User: Which surface does this nanobody cover on its target, a ubiquitin-like domain-containing protein from Chlamydomonadales?

Target: MDEGESINVRFRHAAGDLGPFAFSEASSVQVLKDKVFAEWPKDGLWSKEPPSQPADVRLIISGKFLDSAKQLKEYKRDMGEVKPDTVVTMLVHIRPQPAPTKQQGTQTPQKQEQKGCGCIIC

Starting nanobody: QVQLQESGGGLVQAGGSLRLSCAVSGIKSSDFIYYWYRQAPGKQRELVAIITAAGETDYADSAKGRFTISRDNTKNTVYLQMDNLKPEDTAVYYCNAVYRLEFYWGQGTQVTVSS

Predicted structure:
């Protein structure tokens, strides 16, 4: 439920566009990242570079990354003329994820027998 | 008619270095955002690095500390300096440029790191 002025934002990635979605101009950039994460499609080209968490989503307008703690209205000068029906487009960059590993190196003994348990993770 | 041409790939021994270049023709601008991606056989394409028009960078964790993305706007070119190469860096490397919200891709250059 937005208060104050609303800005329609479309998020563009090589896989296609998401949105547009409406945000209060007082929304933090983090709110936008959360929305992109929640709406990320699970099929097609979108499934080839998905974010694993909202922090993996980075947004770009006018050639620069947006700061998650700032409010959307702080970037109005980068949006051009924004009228109530204008859709602002931001690029989406997904941070690559580190490979899942335990704290130490992933090398384990070749004959890891663990035992016992028949667990697929062992 | 924007075209991207990668160069600088090849075969190198582990521990060595290569510098990839990607020159953009058709439009000359300092407003490009450049990405390097790579795809190893049998794996999905993964992002290696980005440099924004403002010069800000981000790297995959596998590349941090070894790879450096840079740009030369007078030559309309982005670079990837790859140091301390490892066999797992073997892949086709692709440059991608974005200008005015349109994505342009190169054809890729092979990097092979022998052990």
């Amino acid at each position: 439920m937005d208060e104050g002025e609303s800005i329609n934002v479309r998020f563009r990635h090589a896989a296609g566009d998401l949105g547009p979605f409406a945000f209060s101009e007082a929304s933090s950039v983090q709110v936008l990242k959360d929305k992109v994460f929640a709406e990320w499609p699970k099929d097609g080209l979108w499934s080839k570079e998905p974010p694993s968490q909202p922090a993996d989503v980075r947004l770009i307008i006018s050639g620069k990354f947006l700061d998650s703690a700032k409010q959307l209205k702080e970037y109005k000068r980068d949006m051009g003329e924004v009228k109530p029906d204008t859709v602002v487009t931001m690029l989406v960059h997904i941070r690559p994820q580190p490979a899942p590993t335990k704290q130490q190196g992933t090398q384990t003994p070749q004959k890891q027998e663990q035992k016992g348990c028949g667990c697929i993770i062992c | 008619q924007v075209q991207l041409q990668e160069s600088g790939g090849g075969l190198v021994q582990a521990g060595g270095s290569l510098r990839l270049s990607c020159a953009v023709s058709g439009i000359k601008s300092s407003d490009f955002i450049y990405y390097w991606y790579r795809q190893a056989p049998g794996k999905q394409r993964e992002l290696v690095a980005i440099i924004t028009a403002a010069g800000e960078t981000d790297y995959a964790d596998s590349a941090k500390g070894r790879f450096t993305i840079s740009r030369d706007n007078t030559k309309n070119t982005v670079y990837l300096q790859m140091d301390n190469l490892k066999p797992e860096d073997t892949a086709v490397y692709y440059c991608n440029a974005v200008y005015r919200l349109e994505f342009y891709w190169g054809q890729g250059t092979q990097v092979t790191v022998s052990s």

Expert: It covers a face of strands and loops, with hydrophobic I60, F65 and L91 amid R12, R58 and H93, beside the S62–K64 turn. Numbering runs sequentially along each chain, without an antibody scheme. All structures and binding effects here are computed, not measured, and may be mistaken. Mutations are made on the best binder so far, the template.

User: Comment on whether D31F/Y35W/E102R favours or disfavours predicted binding.

Expert: It strongly disfavours it. Binder Y35 grazes target I60 and H93, whereas none of the new residues finds a steady partner. Binder W105 gains target A14, so the contacts hardly explain the drop.

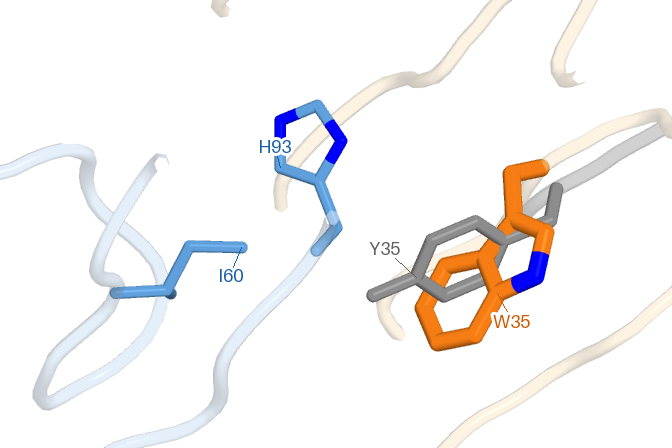
Y35W near target I60 and H93, with the old side chain gray, the new orange and the target blue. Each close-up shows one of several predicted models, with close polar atoms joined by dashes; a bond that most other predictions lack is treated as absent in the text.

User: Weaker or stronger in the model: the binder with I50N/A54H/E102Y?

Expert: Much weaker, with no reliable pose. In CDR2, I50 lies against target F65 and H93, and A54 hydrogen-bonds to target G63, backbone to backbone. Polar asparagine may suit the aromatic patch poorly.

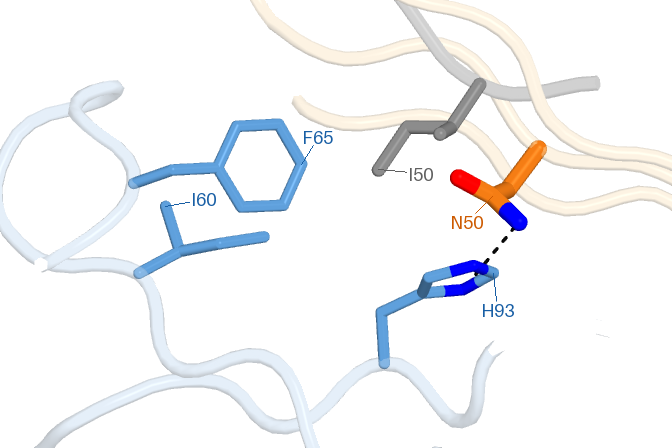
I50N with target I60, F65 and H93.

User: How's predicted binding affected by I50L/E56D/L101Y?

Expert: Very negatively. Leucine keeps position 50's contacts, but the shorter D56 loses a hydrogen bond to target F65's backbone. In CDR3, Y101 trades a backbone bond to target R12 for one to target T89. Either change could matter.

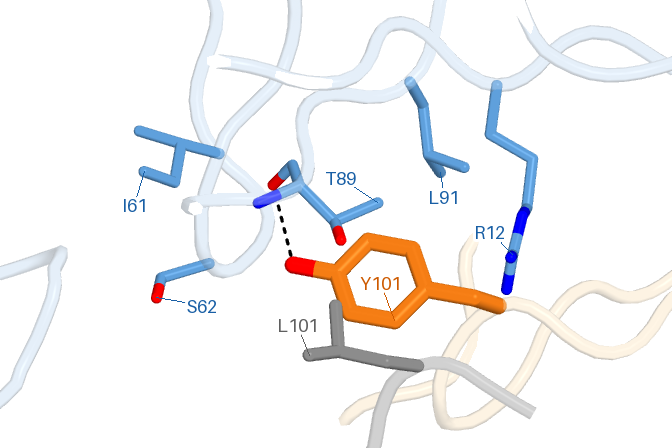
L101Y with target R12, I61, S62, T89 and L91.

User: Does Y35F/L101E/F103I favour or disfavour modelled binding?

Expert: It heavily disfavours it, and the placement becomes uncertain. Binder L101 and F103 both cover target L91, with F103 also reaching H13 and A14. Adding charge and removing a ring plausibly spoils that hydrophobic cover.

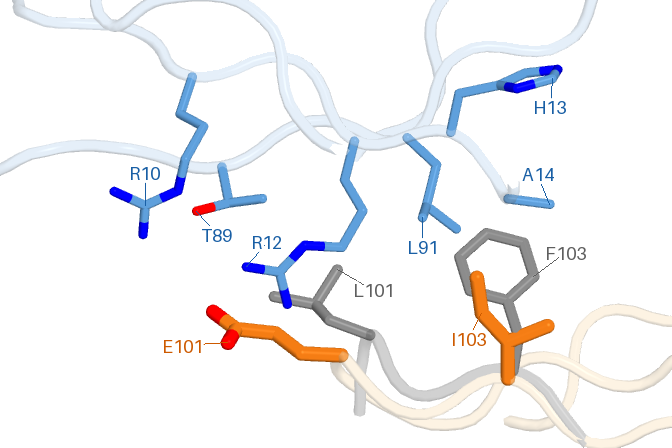
F103I/L101E laid onto the template's pose, near target R12, A14 and L91.

User: Is I50V/V98P/L101R predicted weaker or stronger?

Expert: Far weaker, despite new contacts elsewhere. P98 still touches target L91, but V50 loses target F65. R101 gives up target T89 and L91 and approaches target R10, where like charges probably repel.

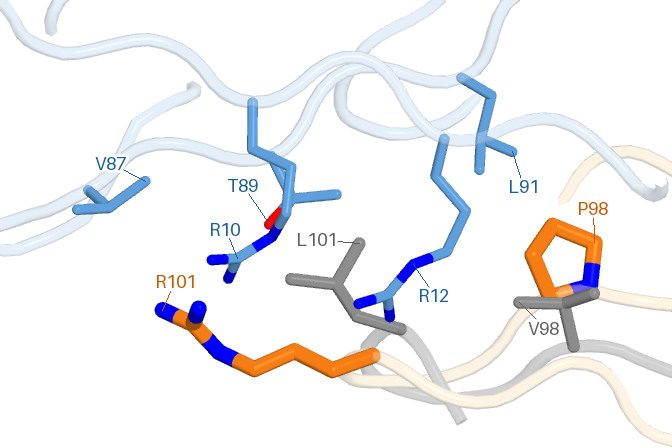
L101R/V98P with target R10, R12, T89 and L91.

User: What does I33S/T52Q/E102W do to predicted binding?

Expert: It lowers it sharply, leaving no dependable pose. Binder I33 and T52 both meet target G63, the threonine through a hydrogen bond. Small serine and long glutamine may fit that turn badly. E102 has no steady contact to lose.

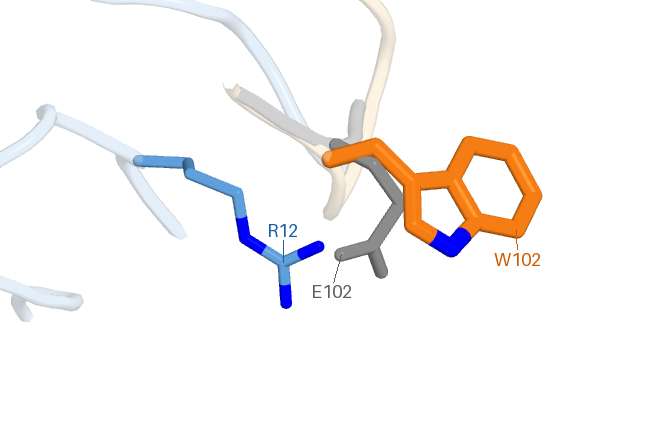
E102W overlaid on the template's pose, beside target R12.

User: Comment on whether D31F/A54D/V98F favours predicted binding.

Expert: It does, and this variant becomes the template. F98 reaches target R12 as well as L91, F31 brushes target S62, and D54 stays against target K64 but loses the G63 backbone bond. The pose shifts: binder E56 forms a salt bridge with target R58, and I33 gains target I60, while some CDR2 contacts with target G63 and F65 go. Broader aromatic packing and complementary charges may outweigh those losses.

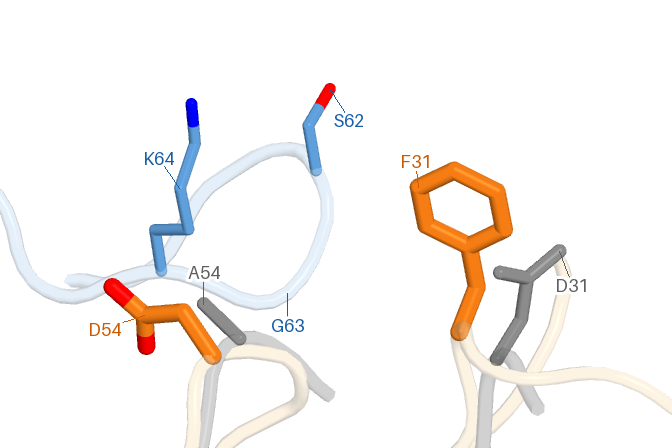
A54D/D31F with target S62, G63 and K64.

User: Weaker or stronger, as modelled: I50M/T52H/A53H/L101W?

Expert: Much weaker, without a credible pose. Binder T52 and A53 sit against target F65 and G63, and L101 against T89. Three added rings may crowd these sites.

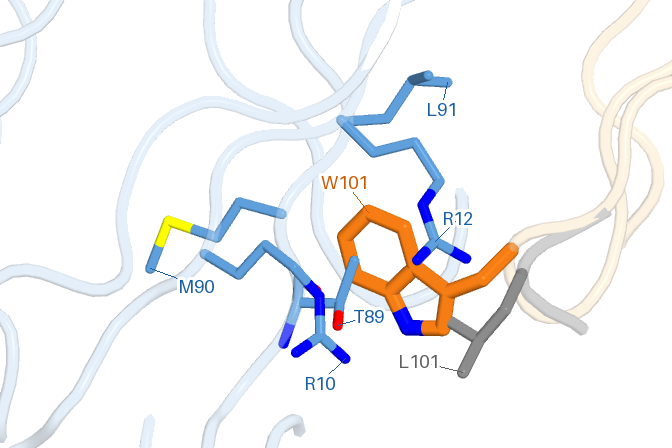
L101W placed on the template's pose, near target R12, T89 and L91.

User: How's predicted binding affected by Y35P/I50V/E56K/F103Y?

Expert: Very negatively, and no clear pose emerges. Lysine puts a positive charge where E56 pairs with target R58. Proline may distort the binder's strand, and tyrosine adds a hydroxyl near target A14 and L91.

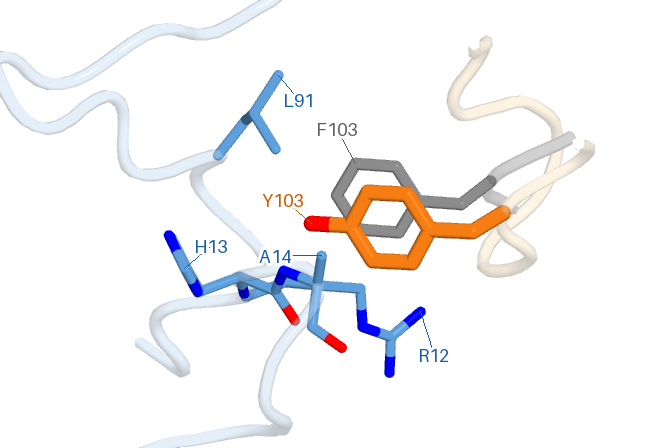
F103Y on the template's pose, with target R12, H13, A14 and L91.

User: Does I33L/Y59F/F98I/L101S favour or disfavour computed binding?

Expert: It strongly disfavours it. L33 loses target G63, I98 loses target R12, and S101 keeps its backbone bond but loses target T89. F59 still skims target P96. Thinner packing is a likely cause.

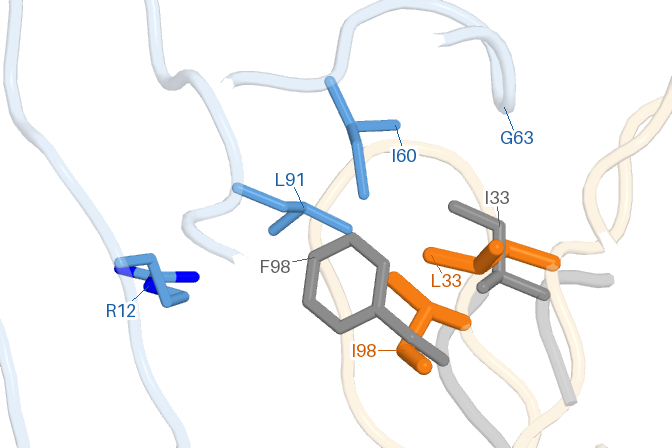
I33L/F98I with target R12, I60, G63 and L91.

User: Is the binder with E56V/D58Y/F103L predicted weaker or stronger?

Expert: Far weaker, with its position unresolved. It removes the acids that pair with target R58 and R95, plus the ring over target L91. This basic edge probably prefers negative partners.

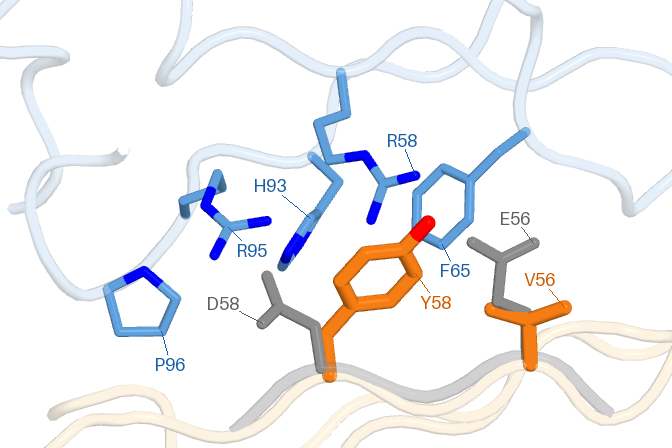
D58Y/E56V laid onto the template's pose, near target R58, F65, H93 and R95.

User: How does modelled binding respond to F31D/D54G/F98V?

Expert: It falls steeply, and the pose moves. G54 restores the backbone bond to target G63 but leaves target K64, D31 leaves target S62, and V98 loses target R12. The bond apparently cannot replace those side chains.

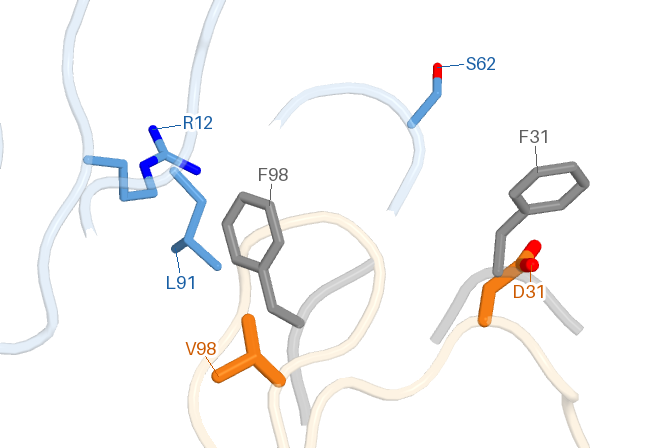
F98V/F31D with target R12, S62 and L91.

User: Comment on whether I33V/T52V/D54N favours or disfavours predicted binding.

Expert: It does neither, so the template stays. V33 swaps target I60 and G63 for L91, while V52 picks both up. N54 bonds to target G63's backbone, but the salt bridge to target R58 disappears. Gains and losses seem to cancel.

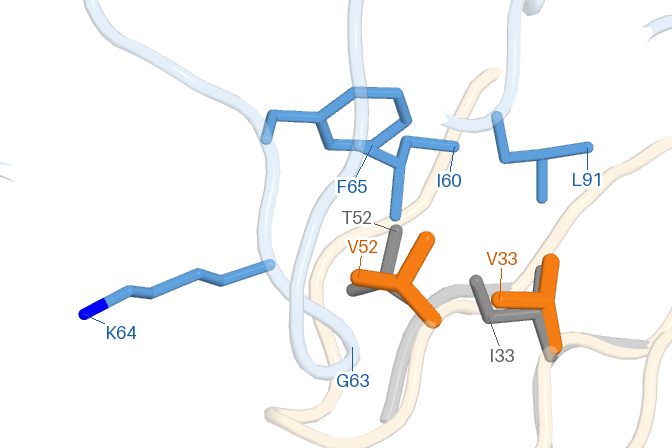
T52V/I33V with target I60, G63, F65 and L91.

User: Weaker or stronger in prediction: Y35E/T52L/Y59Q?

Expert: Much weaker, and no pose is trustworthy. Glutamate brings charge near hydrophobic target L91, which Y35 lightly touches. Leucine may be too large for T52's place against target F65.

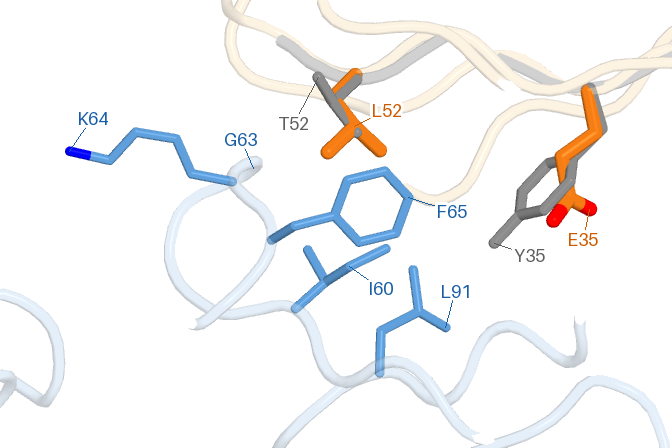
T52L/Y35E overlaid on the template's pose, near target I60, F65 and L91.

User: How's predicted binding affected by A53S/D54G/F98V?

Expert: Very negatively. S53 loses the backbone bond to target G63, and G54 makes one. The pose shifts, regaining CDR2 hydrogen bonds but losing target K64, the R58 salt bridge and position 98's contact with target R12. Both variants containing D54G/F98V fare badly, suggesting at least one of those side chains matters.

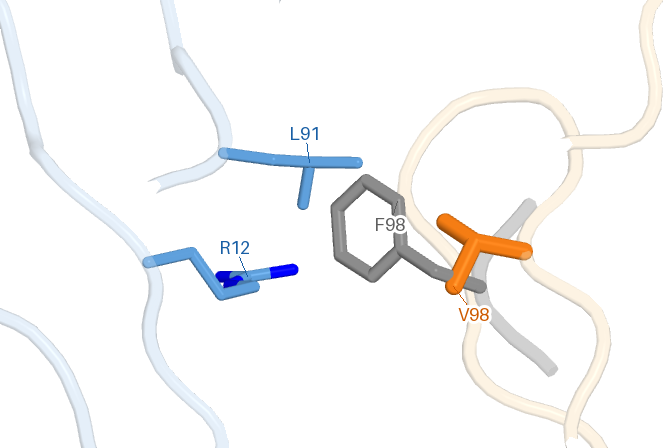
F98V with target R12 and L91.

User: Does Y34F/Y35W/R100N favour or disfavour modelled binding?

Expert: It favours it, giving a new template. Where Y35 only grazes target L91, W35 rests on it and hydrogen-bonds to target H93, which binder D58 releases. Positions 34 and 100 have no steady contacts either way, making tryptophan the likeliest contributor. It makes no such contacts in the first variant, so context seems important.

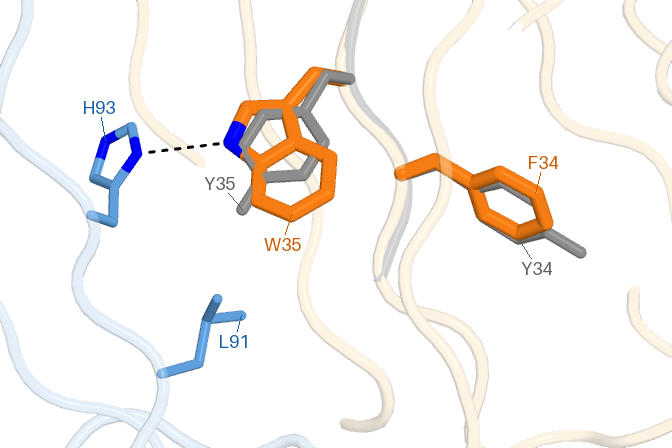
Y35W/Y34F near target L91 and H93, with the old binder laid onto the new pose.

User: Is F32L/I33V/A53N/E102R predicted weaker or stronger?

Expert: Stronger, and it becomes the template. V33 keeps target I60 and G63 and adds L91, N53 preserves the G63 backbone bond, and binder F31 settles onto target S62. Positions 32 and 102 remain without steady partners. A snugger CDR1 fit may explain the gain.

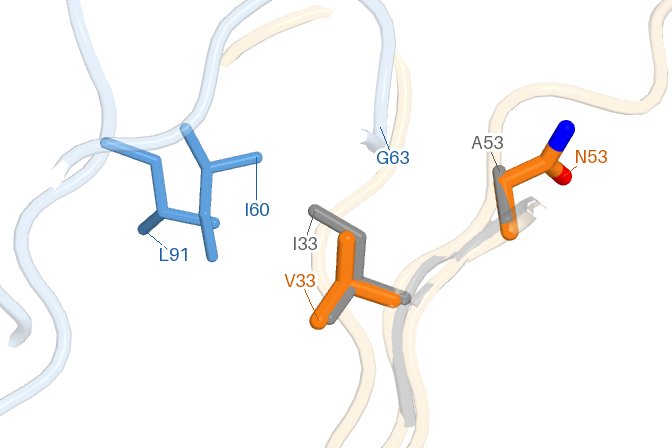
I33V/A53N with target I60, G63 and L91.

User: How's computed binding affected by F31E/V33T/N53Y?

Expert: Very negatively, with no convincing pose. Glutamate replaces the ring on target S62, threonine brings a hydroxyl toward target I60 and L91, and tyrosine may crowd target G63.

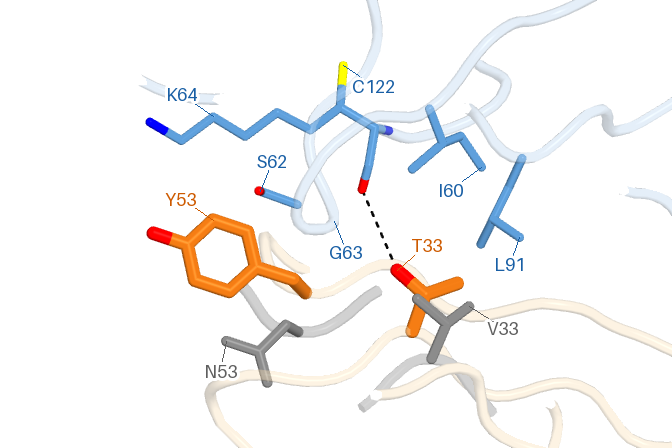
N53Y/V33T with target I60, S62, G63 and L91.

User: Which design is best overall, and what does this target want?

Expert: The last template, combining D31F/A54D/V98F, Y34F/Y35W/R100N and F32L/I33V/A53N/E102R, is predicted to bind far better than the start, with a confidently modelled interface.

Final nanobody: QVQLQESGGGLVQAGGSLRLSCAVSGIKSSFLVFWWYRQAPGKQRELVAIITNDGETDYADSAKGRFTISRDNTKNTVYLQMDNLKPEDTAVYYCNAFYNLRFYWGQGTQVTVSS

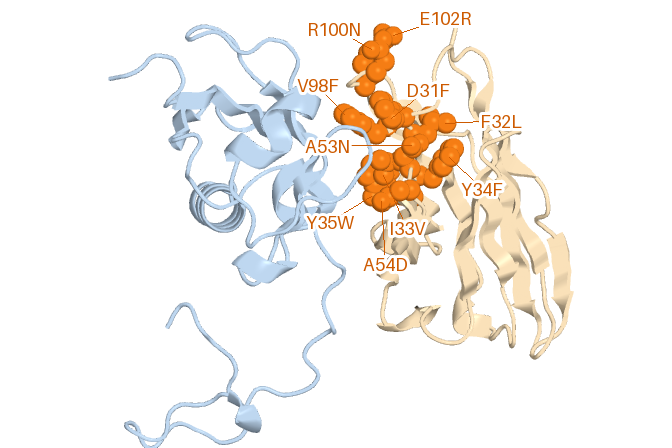
The final complex, target pale blue and binder pale orange, with side chains that differ from the start as orange spheres.

Since mutations come in groups, individual preferences are inferred. The predictions favour hydrophobic cover over target L91 from binder V33, W35, F98 and F103, with W35 also bonding to target H93 and L101 lying against target T89.

Around the target's S62–F65 stretch, they favour binder F31, I50, a compact threonine or valine at 52, and a backbone bond from 53 to target G63. Acidic binder E56 suits target R58, while aspartate or asparagine at 54 suits target K64.

They argue against variants that put rings at binder 52 or 53, charge at 35 or 101, or lysine at 56, and against those that shrink F98 or replace I50, L101 or F103.